Student: Which surface of the target does this antibody Fv cover? The target is YloU, a putative alkaline shock family protein from Nocardiopsis: MIEKAAARAVGEVPGARAARSRAARARVSGEVVLLRLRVEVDYPRPTRQVAQAVREHVKNRLEWITGKQVHHIDIEIAELVR

The starting binder is: VH: DVQLQESGPSLVKPSQTLSLTCSVTGDSVTSRDWSWIRKFPGNRLEYMGYVISSGLTGYNPSLKSRISITRDTSKNQYYLDLNSVTTEDTATYYCANFYLDYWGQGTLVTVSA VL: DIVLTQSPATLSVTPGNSVSLSCRASQSVDIELHWYQQKSHESPRLLIKAISLRLSGIPSRFSGSGSGTDFTLSINSVETEDFGMYFCQQSYSRPVTFGGGTKLEIK

A model of the two together, with the target as the first chain:
């Protein structure tokens, strides 16, 4: 649920999409969520800017849909897609 | 609390560009993600597009060649431009946040010769 | 695009009675199904998000349920202020889409 919602939220950022496998992993401790995301970024978009946009957007999106606090998001750039 | 107010012309001629403004109060326009939605006669709602806090935009594919959403941080506003309008673009236009949980009051735009 | 089909198109009810409004999605939308109320000359008002999560200030007589592709908004003991249009909306896939609406009117 949280992991699927996180993966969908990545795709809402222009130039990003969730990786095909292990796109999102969540650890939930009470009302706090820790996320790890694997993200593909469209080349030649600046990957740091896209990663920051993904982090901010996914945090806000998940907090909205779940009511939980997203404390930390680790982002791995799994692929640069031409 | 965040408040949204649409403004712009109520009448636009066919083939022109429809340009609307959403004035944001209670938060910075760059702190949140924003949307445009329209409601046609007959109660059909259509999501038009969004701008996220970083300035990147996403558009409904049905409008992609005609739509532009931009922001002006100094005026704390974001904008809708819809090019090459026809009478089928007559609708009430709403600004809203990305999640569509708060909306402006809406503005009716009529496209007529 | 994901199509949301609402039924009935119009629902006439005497205040005090309970009603259920249906929304069907053309594919699974997971939990990304939301319900709005729109009264004449007003903006849409989000009532329930994520199938069943009632927003602050929404009366407890409103409830949402469902899963998969079939969703229901229930209003127990309808009050006169509840009459108007009701829309479902999905945020599972872009572009987000709305149902065609159900008009709730006095019998």
């Amino acid at each position: 649920m949280i992991e699927k919602a996180a993966a969908r939220a990545v795709g809402e950022v222009p130039g990003a999409r969730a990786a095909r496998s292990r796109a999102a992993r969540a650890r939930v401790s009470g009302e706090v969520v820790l996320l790890r995301l694997r993200v593909e970024v469209d080349y030649p978009r600046p990957t740091r800017q896209v990663a920051q946009a993904v982090r901010e957007h996914v945090k806000n999106r998940l907090e909205w849909i779940t009511g939980k606090q997203v404390h930390h998001i680790d982002i791995e750039i799994a692929e640069l897609v031409r | 609390d965040v408040q949204l107010q649409e403004s712009g012309p109520s009448l636009v001629k066919p083939s022109q560009t429809l340009s609307l403004t959403c004035s944001v109060t209670g938060d910075s326009v760059t702190s949140r993600d924003w949307s445009w939605i329209r409601k046609f006669p007959g109660n059909r709602l259509e999501y038009m597009g969004y701008v996220i806090s970083s300035g990147l935009t996403g558009y409904n594919p049905s409008l992609k060649s005609r739509i532009s959403i931009t922001r002006d941080t100094s005026k704390n506003q974001y904008y809708l431009d819809l090019n090459s309008v026809t009478t089928e673009d007559t609708a009430t236009y709403y600004c809203a946040n990305f999640y569509l949980d708060y909306w402006g009051q809406g503005t009716l735009v009529t496209v007529s010769a | 695009d994901i199509v949301l089909t609402q039924s009935p198109a119009t629902l006439s009810v005497t205040p005090g009675n309970s009603v259920s409004l249906s929304c069907r999605a053309s594919q699974s939308v997971d939990i990304e199904l939301h319900w709005y109320q729109q009264k004449s000359h007003e903006s849409p008002r989000l009532l329930i998000k994520a199938i069943s999560l009632r927003l602050s200030g929404i009366p407890s007589r409103f409830s949402g349920s469902g899963s998969g592709t079939d969703f229901t908004l229930s209003i127990n003991s309808v009050e006169t202020e509840d009459f108007g249009m009701y829309f479902c909306q999905q945020s599972y896939s872009r572009p987000v889409t709305f149902g065609g609406g159900t008009k709730l009117e006095i019998k």

Tutor: It covers a mostly helical patch, including R8, E12, H57, R61, W64 and I65, with loop residues such as P14 alongside. Target residues carry no prefix, while H: and L: mark the binder's heavy and light chains, each numbered sequentially. All structures and binding outcomes here are computed, not measured.

Student: Does H:Y99→K compromise predicted binding relative to the starting design?

Tutor: Yes, it compromises it. In CDR-H3, the tyrosine lies against N60, R61 and W64 and hydrogen-bonds to the R61 backbone. Lysine keeps only the W64 contact, so the broad ring and its hydroxyl probably matter.

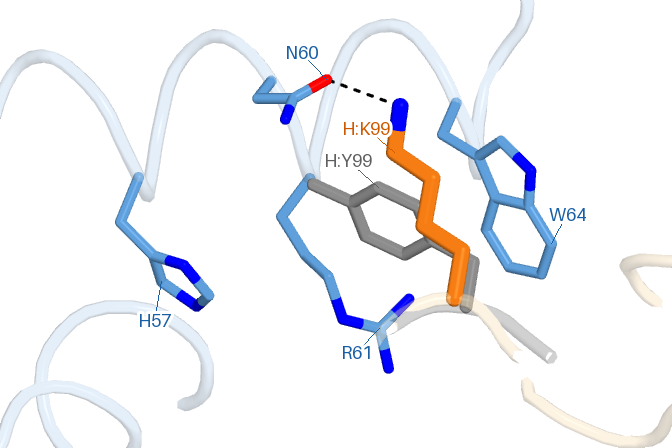
H:Y99→K near H57, N60, R61 and W64, with the old side chain gray, the new one orange and target residues blue. The close-ups each come from a single predicted structure, whose polar contacts are dashed; the text goes by what most predictions agree on, which may be fewer bonds.

Student: Is the predicted effect of L:D30→N + L:K49→R on affinity positive, negative, or null?

Tutor: Strongly negative, with no reliable pose emerging. L:D30 in CDR-L1 normally forms a salt bridge with R8, while framework residue L:K49 rests on W64 and hydrogen-bonds to its backbone. Either the lost charge or the bulkier arginine could be responsible.

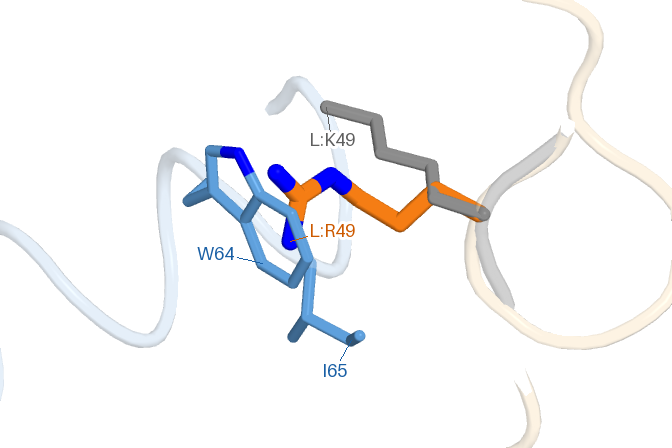
L:K49→R overlaid on the earlier pose, beside W64 and I65.

Student: Could you help me understand how L:K49→V affects modelled recognition of the target?

Tutor: Recognition suffers badly, and again the complex cannot be placed with confidence. Valine is short and has no amino group to offer the W64 backbone, suggesting that lysine's reach and polar tip are important.

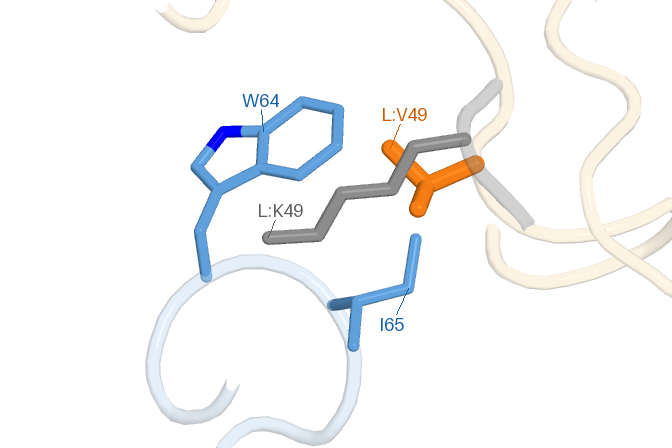
L:K49→V overlaid on the earlier pose, beside W64 and I65.

Student: Would H:I52→L be a predicted gain or loss for binding?

Tutor: A gain, and it becomes the running best. In CDR-H2, isoleucine only grazes V13, P14 and A53, whereas leucine settles against V13, perhaps because it branches farther from the backbone. Elsewhere, H:Y99 gains a hydrogen bond to the N60 backbone and L:S91 loses one to R61.

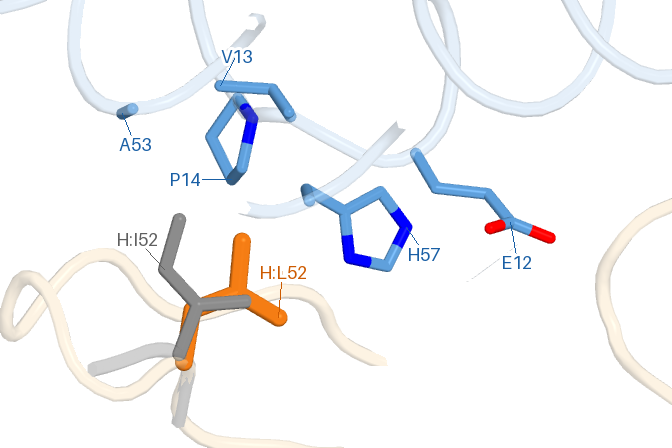
H:I52→L among E12, V13, P14, A53 and H57.

Student: Is H:F98→Y + H:D101→E expected to retain, exceed, or fall short of the running best's binding?

Tutor: To exceed it, so both CDR-H3 mutations carry forward. Tyrosine keeps the ring against H57 and replaces packing on E12 with a hydrogen bond. The longer glutamate preserves the hydrogen bond to W64 and also packs against it. Either or both could account for the gain.

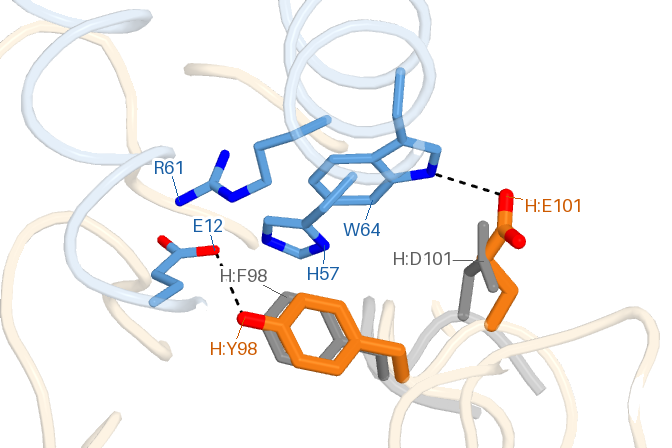
H:F98→Y + H:D101→E with E12, H57, R61 and W64.

Student: Which direction does predicted binding move with L:R94→E?

Tutor: Sharply downward. This CDR-L3 arginine hydrogen-bonds to the G11 backbone and lies against E12. Glutamate still touches E12 but loses that bond, and neighbouring negative charges may be unfavorable in this setting.

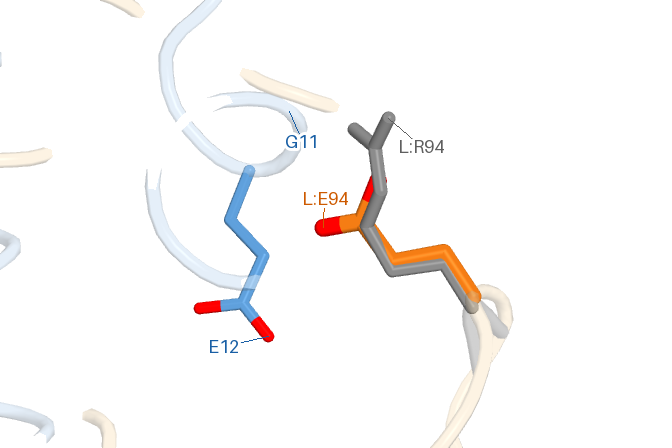
L:R94→E beside G11 and E12.

Student: Does L:R94→E + L:V96→T compromise modelled binding relative to the running best?

Tutor: Yes, severely. The bond to G11 disappears again. Neither valine nor threonine at L:96 touches the target consistently, and the added hydroxyl brings no rescue.

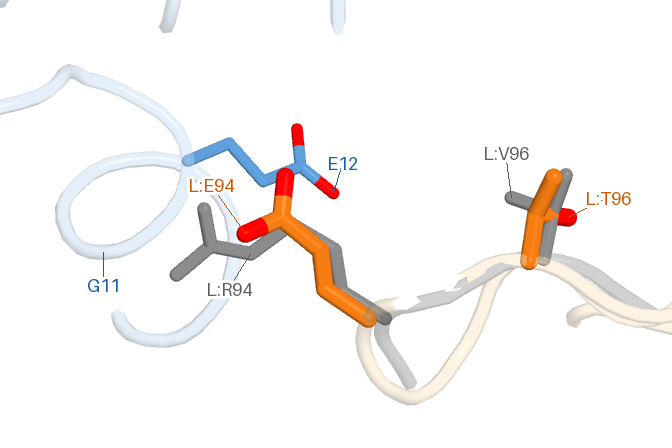
L:R94→E + L:V96→T with G11 and E12.

Student: Is the computed effect of H:L52→W + L:D30→T positive, negative, or null?

Tutor: Negative. Tryptophan reaches H57 as well as V13, while threonine trades the R8 salt bridge for contact with M1 and K4. L:R94 gains a salt bridge to E12, but H:Y50 and H:Y98 lose their hydrogen bonds to that residue, as H:S53 does to E56. The large ring may displace its neighbours, though the lost charge could also be responsible.

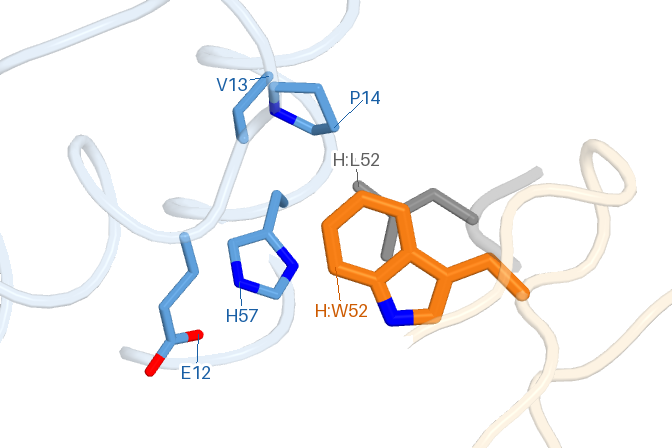
H:L52→W near E12, V13, P14 and H57.

Student: What happens to predicted recognition with H:Y50→M + H:L52→F + H:G58→R + L:Y92→F?

Tutor: It suffers greatly. Methionine gives up the tyrosine's hydrogen bond to the E12 backbone. H:F52 spreads across V13, P14 and H57, H:R58 bonds to the G11 and E12 backbones, and L:F92 stays against R8. The new contacts evidently don't ensure a better fit, and no single mutation can be blamed.

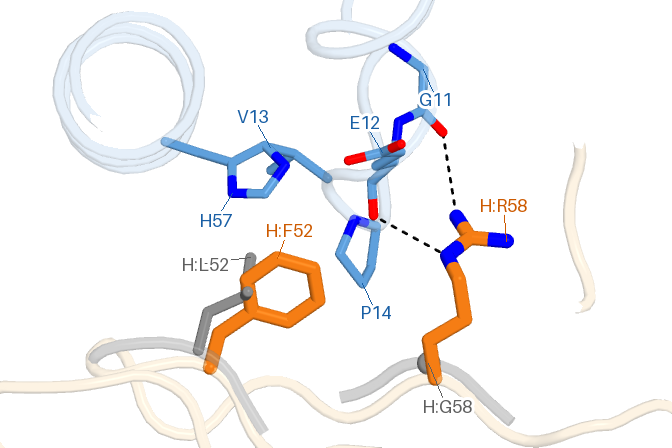
H:L52→F + H:G58→R with G11, E12, V13, P14 and H57.

Student: Would H:Y50→S be a gain or a loss for modelled binding?

Tutor: A loss. Serine keeps a hydroxyl but makes no lasting contact with the target. This CDR-H2 position seems to need tyrosine's length to reach the E12 backbone.

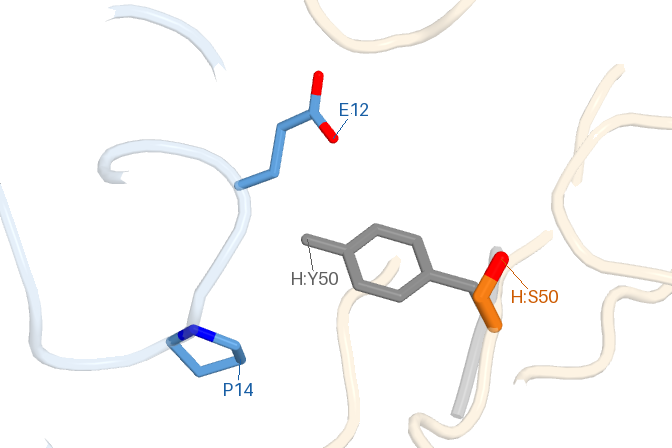
H:Y50→S near E12 and P14.

Student: Does H:D33→S + H:G58→A + L:R94→E + L:V96→T retain, exceed, or fall short of the running best's predicted binding?

Tutor: It exceeds it, and all four carry forward. H:D33 in CDR-H1 only brushes H57 by now, and serine makes no stable contact. H:A58 skims P14 as glycine did, L:E94 touches E12 without bonding to G11, and L:T96 stays clear of the target.

The light-chain pair fares poorly alone, so one or both heavy-chain mutations make the difference. Removing the aspartate might offset the added negative charge, but the contacts don't explain the gain.

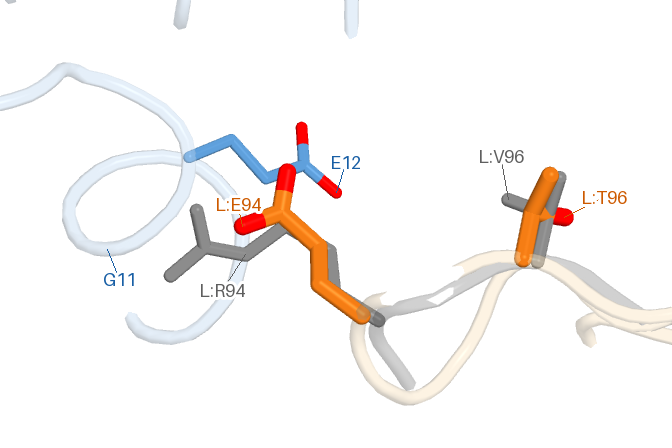
L:R94→E + L:V96→T beside G11 and E12.

Student: Which way is binding expected to move with H:L56→F?

Tutor: Steeply downward, leaving no trustworthy pose. This CDR-H2 leucine rests on P14, and a larger, rigid ring may not fit against that loop.

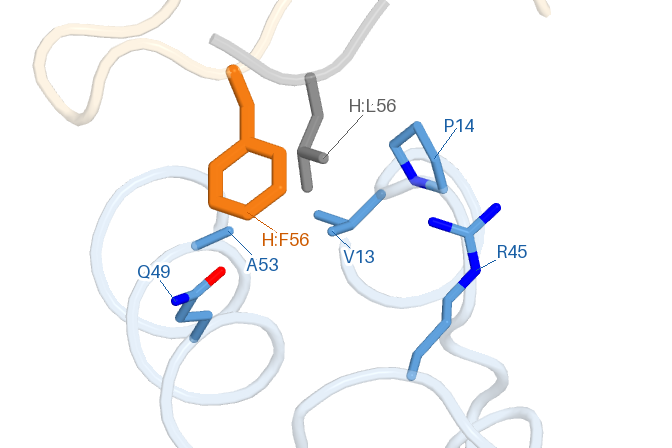
H:L56→F with V13, P14, R45, Q49 and A53.

Student: Does H:E101→R compromise predicted binding relative to the running best?

Tutor: Yes, it does. Arginine still lies against W64 but loses the hydrogen bond, and L:L46 replaces L:H34 in contacting that tryptophan. Aspartate and glutamate can both accept a bond from the indole NH, which arginine's side chain cannot.

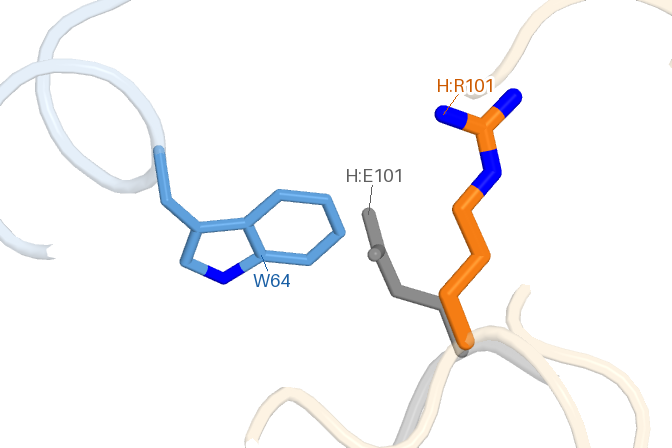
H:E101→R beside W64.

Student: Is the modelled effect of H:Y98→Q + H:E101→W + L:H34→M + L:K49→L positive, negative, or null?

Tutor: Very negative, with no dependable pose. H:E101, L:H34 and L:K49 all contact W64, and their hydrophobic replacements probably disrupt its hydrogen bonding. The tyrosine bridging E12 and H57 also goes, so the causes cannot be separated.

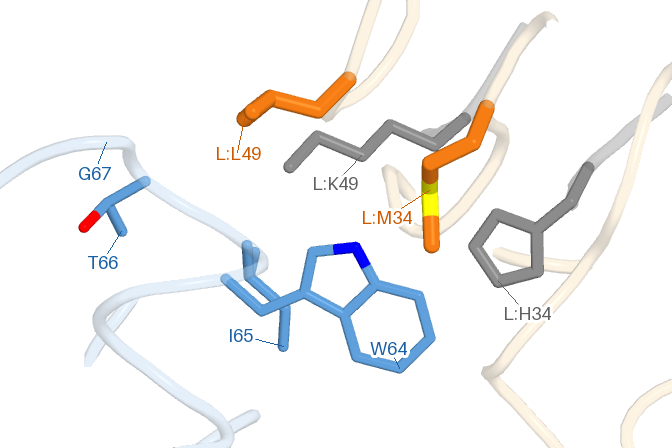
L:K49→L + L:H34→M with W64, I65, T66 and G67.

Student: How does H:S54→T + H:E101→T + L:E32→R + L:E94→S affect predicted recognition?

Tutor: It deteriorates sharply, and the pose is uncertain. The original residues contact A53, W64, R61 and E12, respectively. L:E32 in CDR-L1 forms a salt bridge with R61 and touches I65, so reversing its charge is a plausible cause, though untested alone.

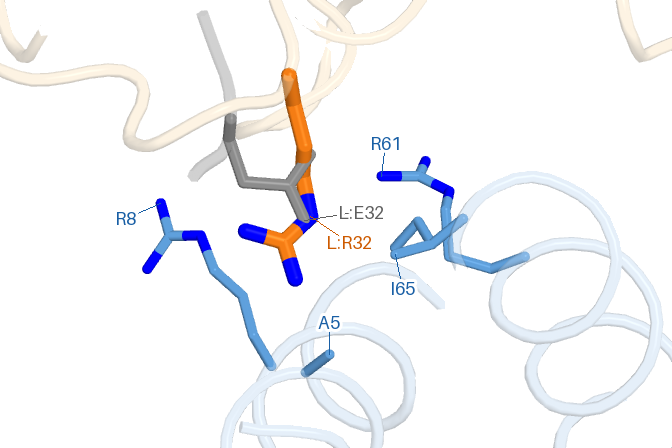
L:E32→R near A5, R8, R61 and I65.

Student: Would H:Y50→R + H:L52→D be a computed gain or loss for binding?

Tutor: A large loss. Arginine maintains the bond to the E12 backbone, but aspartate loses the packing on V13 and only grazes P14 and A53. A charge probably suits this nonpolar spot poorly, although the arginine may contribute too.

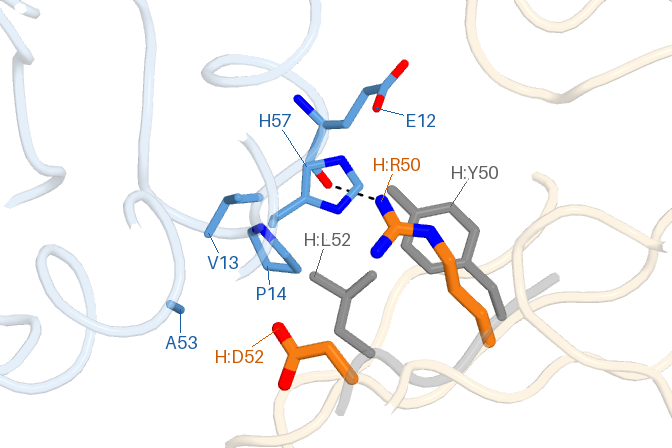
H:L52→D + H:Y50→R with E12, V13, P14, A53 and H57.

Student: Which design is best overall?

Tutor: The one combining H:D33→S + H:I52→L + H:G58→A + H:F98→Y + H:D101→E + L:R94→E + L:V96→T. It has a confidently modelled interface and is predicted to bind far better than the start: VH: DVQLQESGPSLVKPSQTLSLTCSVTGDSVTSRSWSWIRKFPGNRLEYMGYVLSSGLTAYNPSLKSRISITRDTSKNQYYLDLNSVTTEDTATYYCANYYLEYWGQGTLVTVSA VL: DIVLTQSPATLSVTPGNSVSLSCRASQSVDIELHWYQQKSHESPRLLIKAISLRLSGIPSRFSGSGSGTDFTLSINSVETEDFGMYFCQQSYSEPTTFGGGTKLEIK

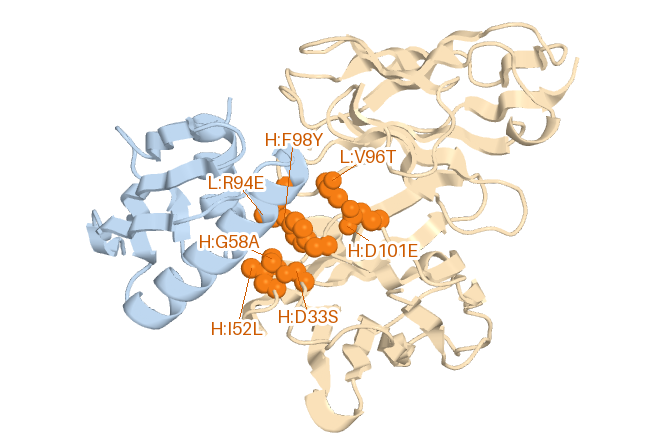
The whole final complex, with the target pale blue, the binder pale orange and side chains that differ from the start as orange spheres.

Student: So what does this target want from a binder?

Tutor: Around W64, the predictions favor packing combined with hydrogen bonding, from tyrosine at H:99, an acidic residue at H:101 and lysine at L:49. Near V13 and P14, they favor medium-sized aliphatic side chains, with leucine at H:52 and H:56. The best design also reaches E12 with tyrosines at H:50 and H:98, and meets R8 and R61 with acids at L:30 and L:32, although only H:50 among these is tested alone.

They argue against shortening H:50 or L:49, placing a positive charge at H:99 or H:101, or an aromatic ring at H:56. More tentatively, they disfavor bulk or charge at H:52. Glutamate at L:94 is favored only in combination, with serine at H:33, alanine at H:58 and threonine at L:96.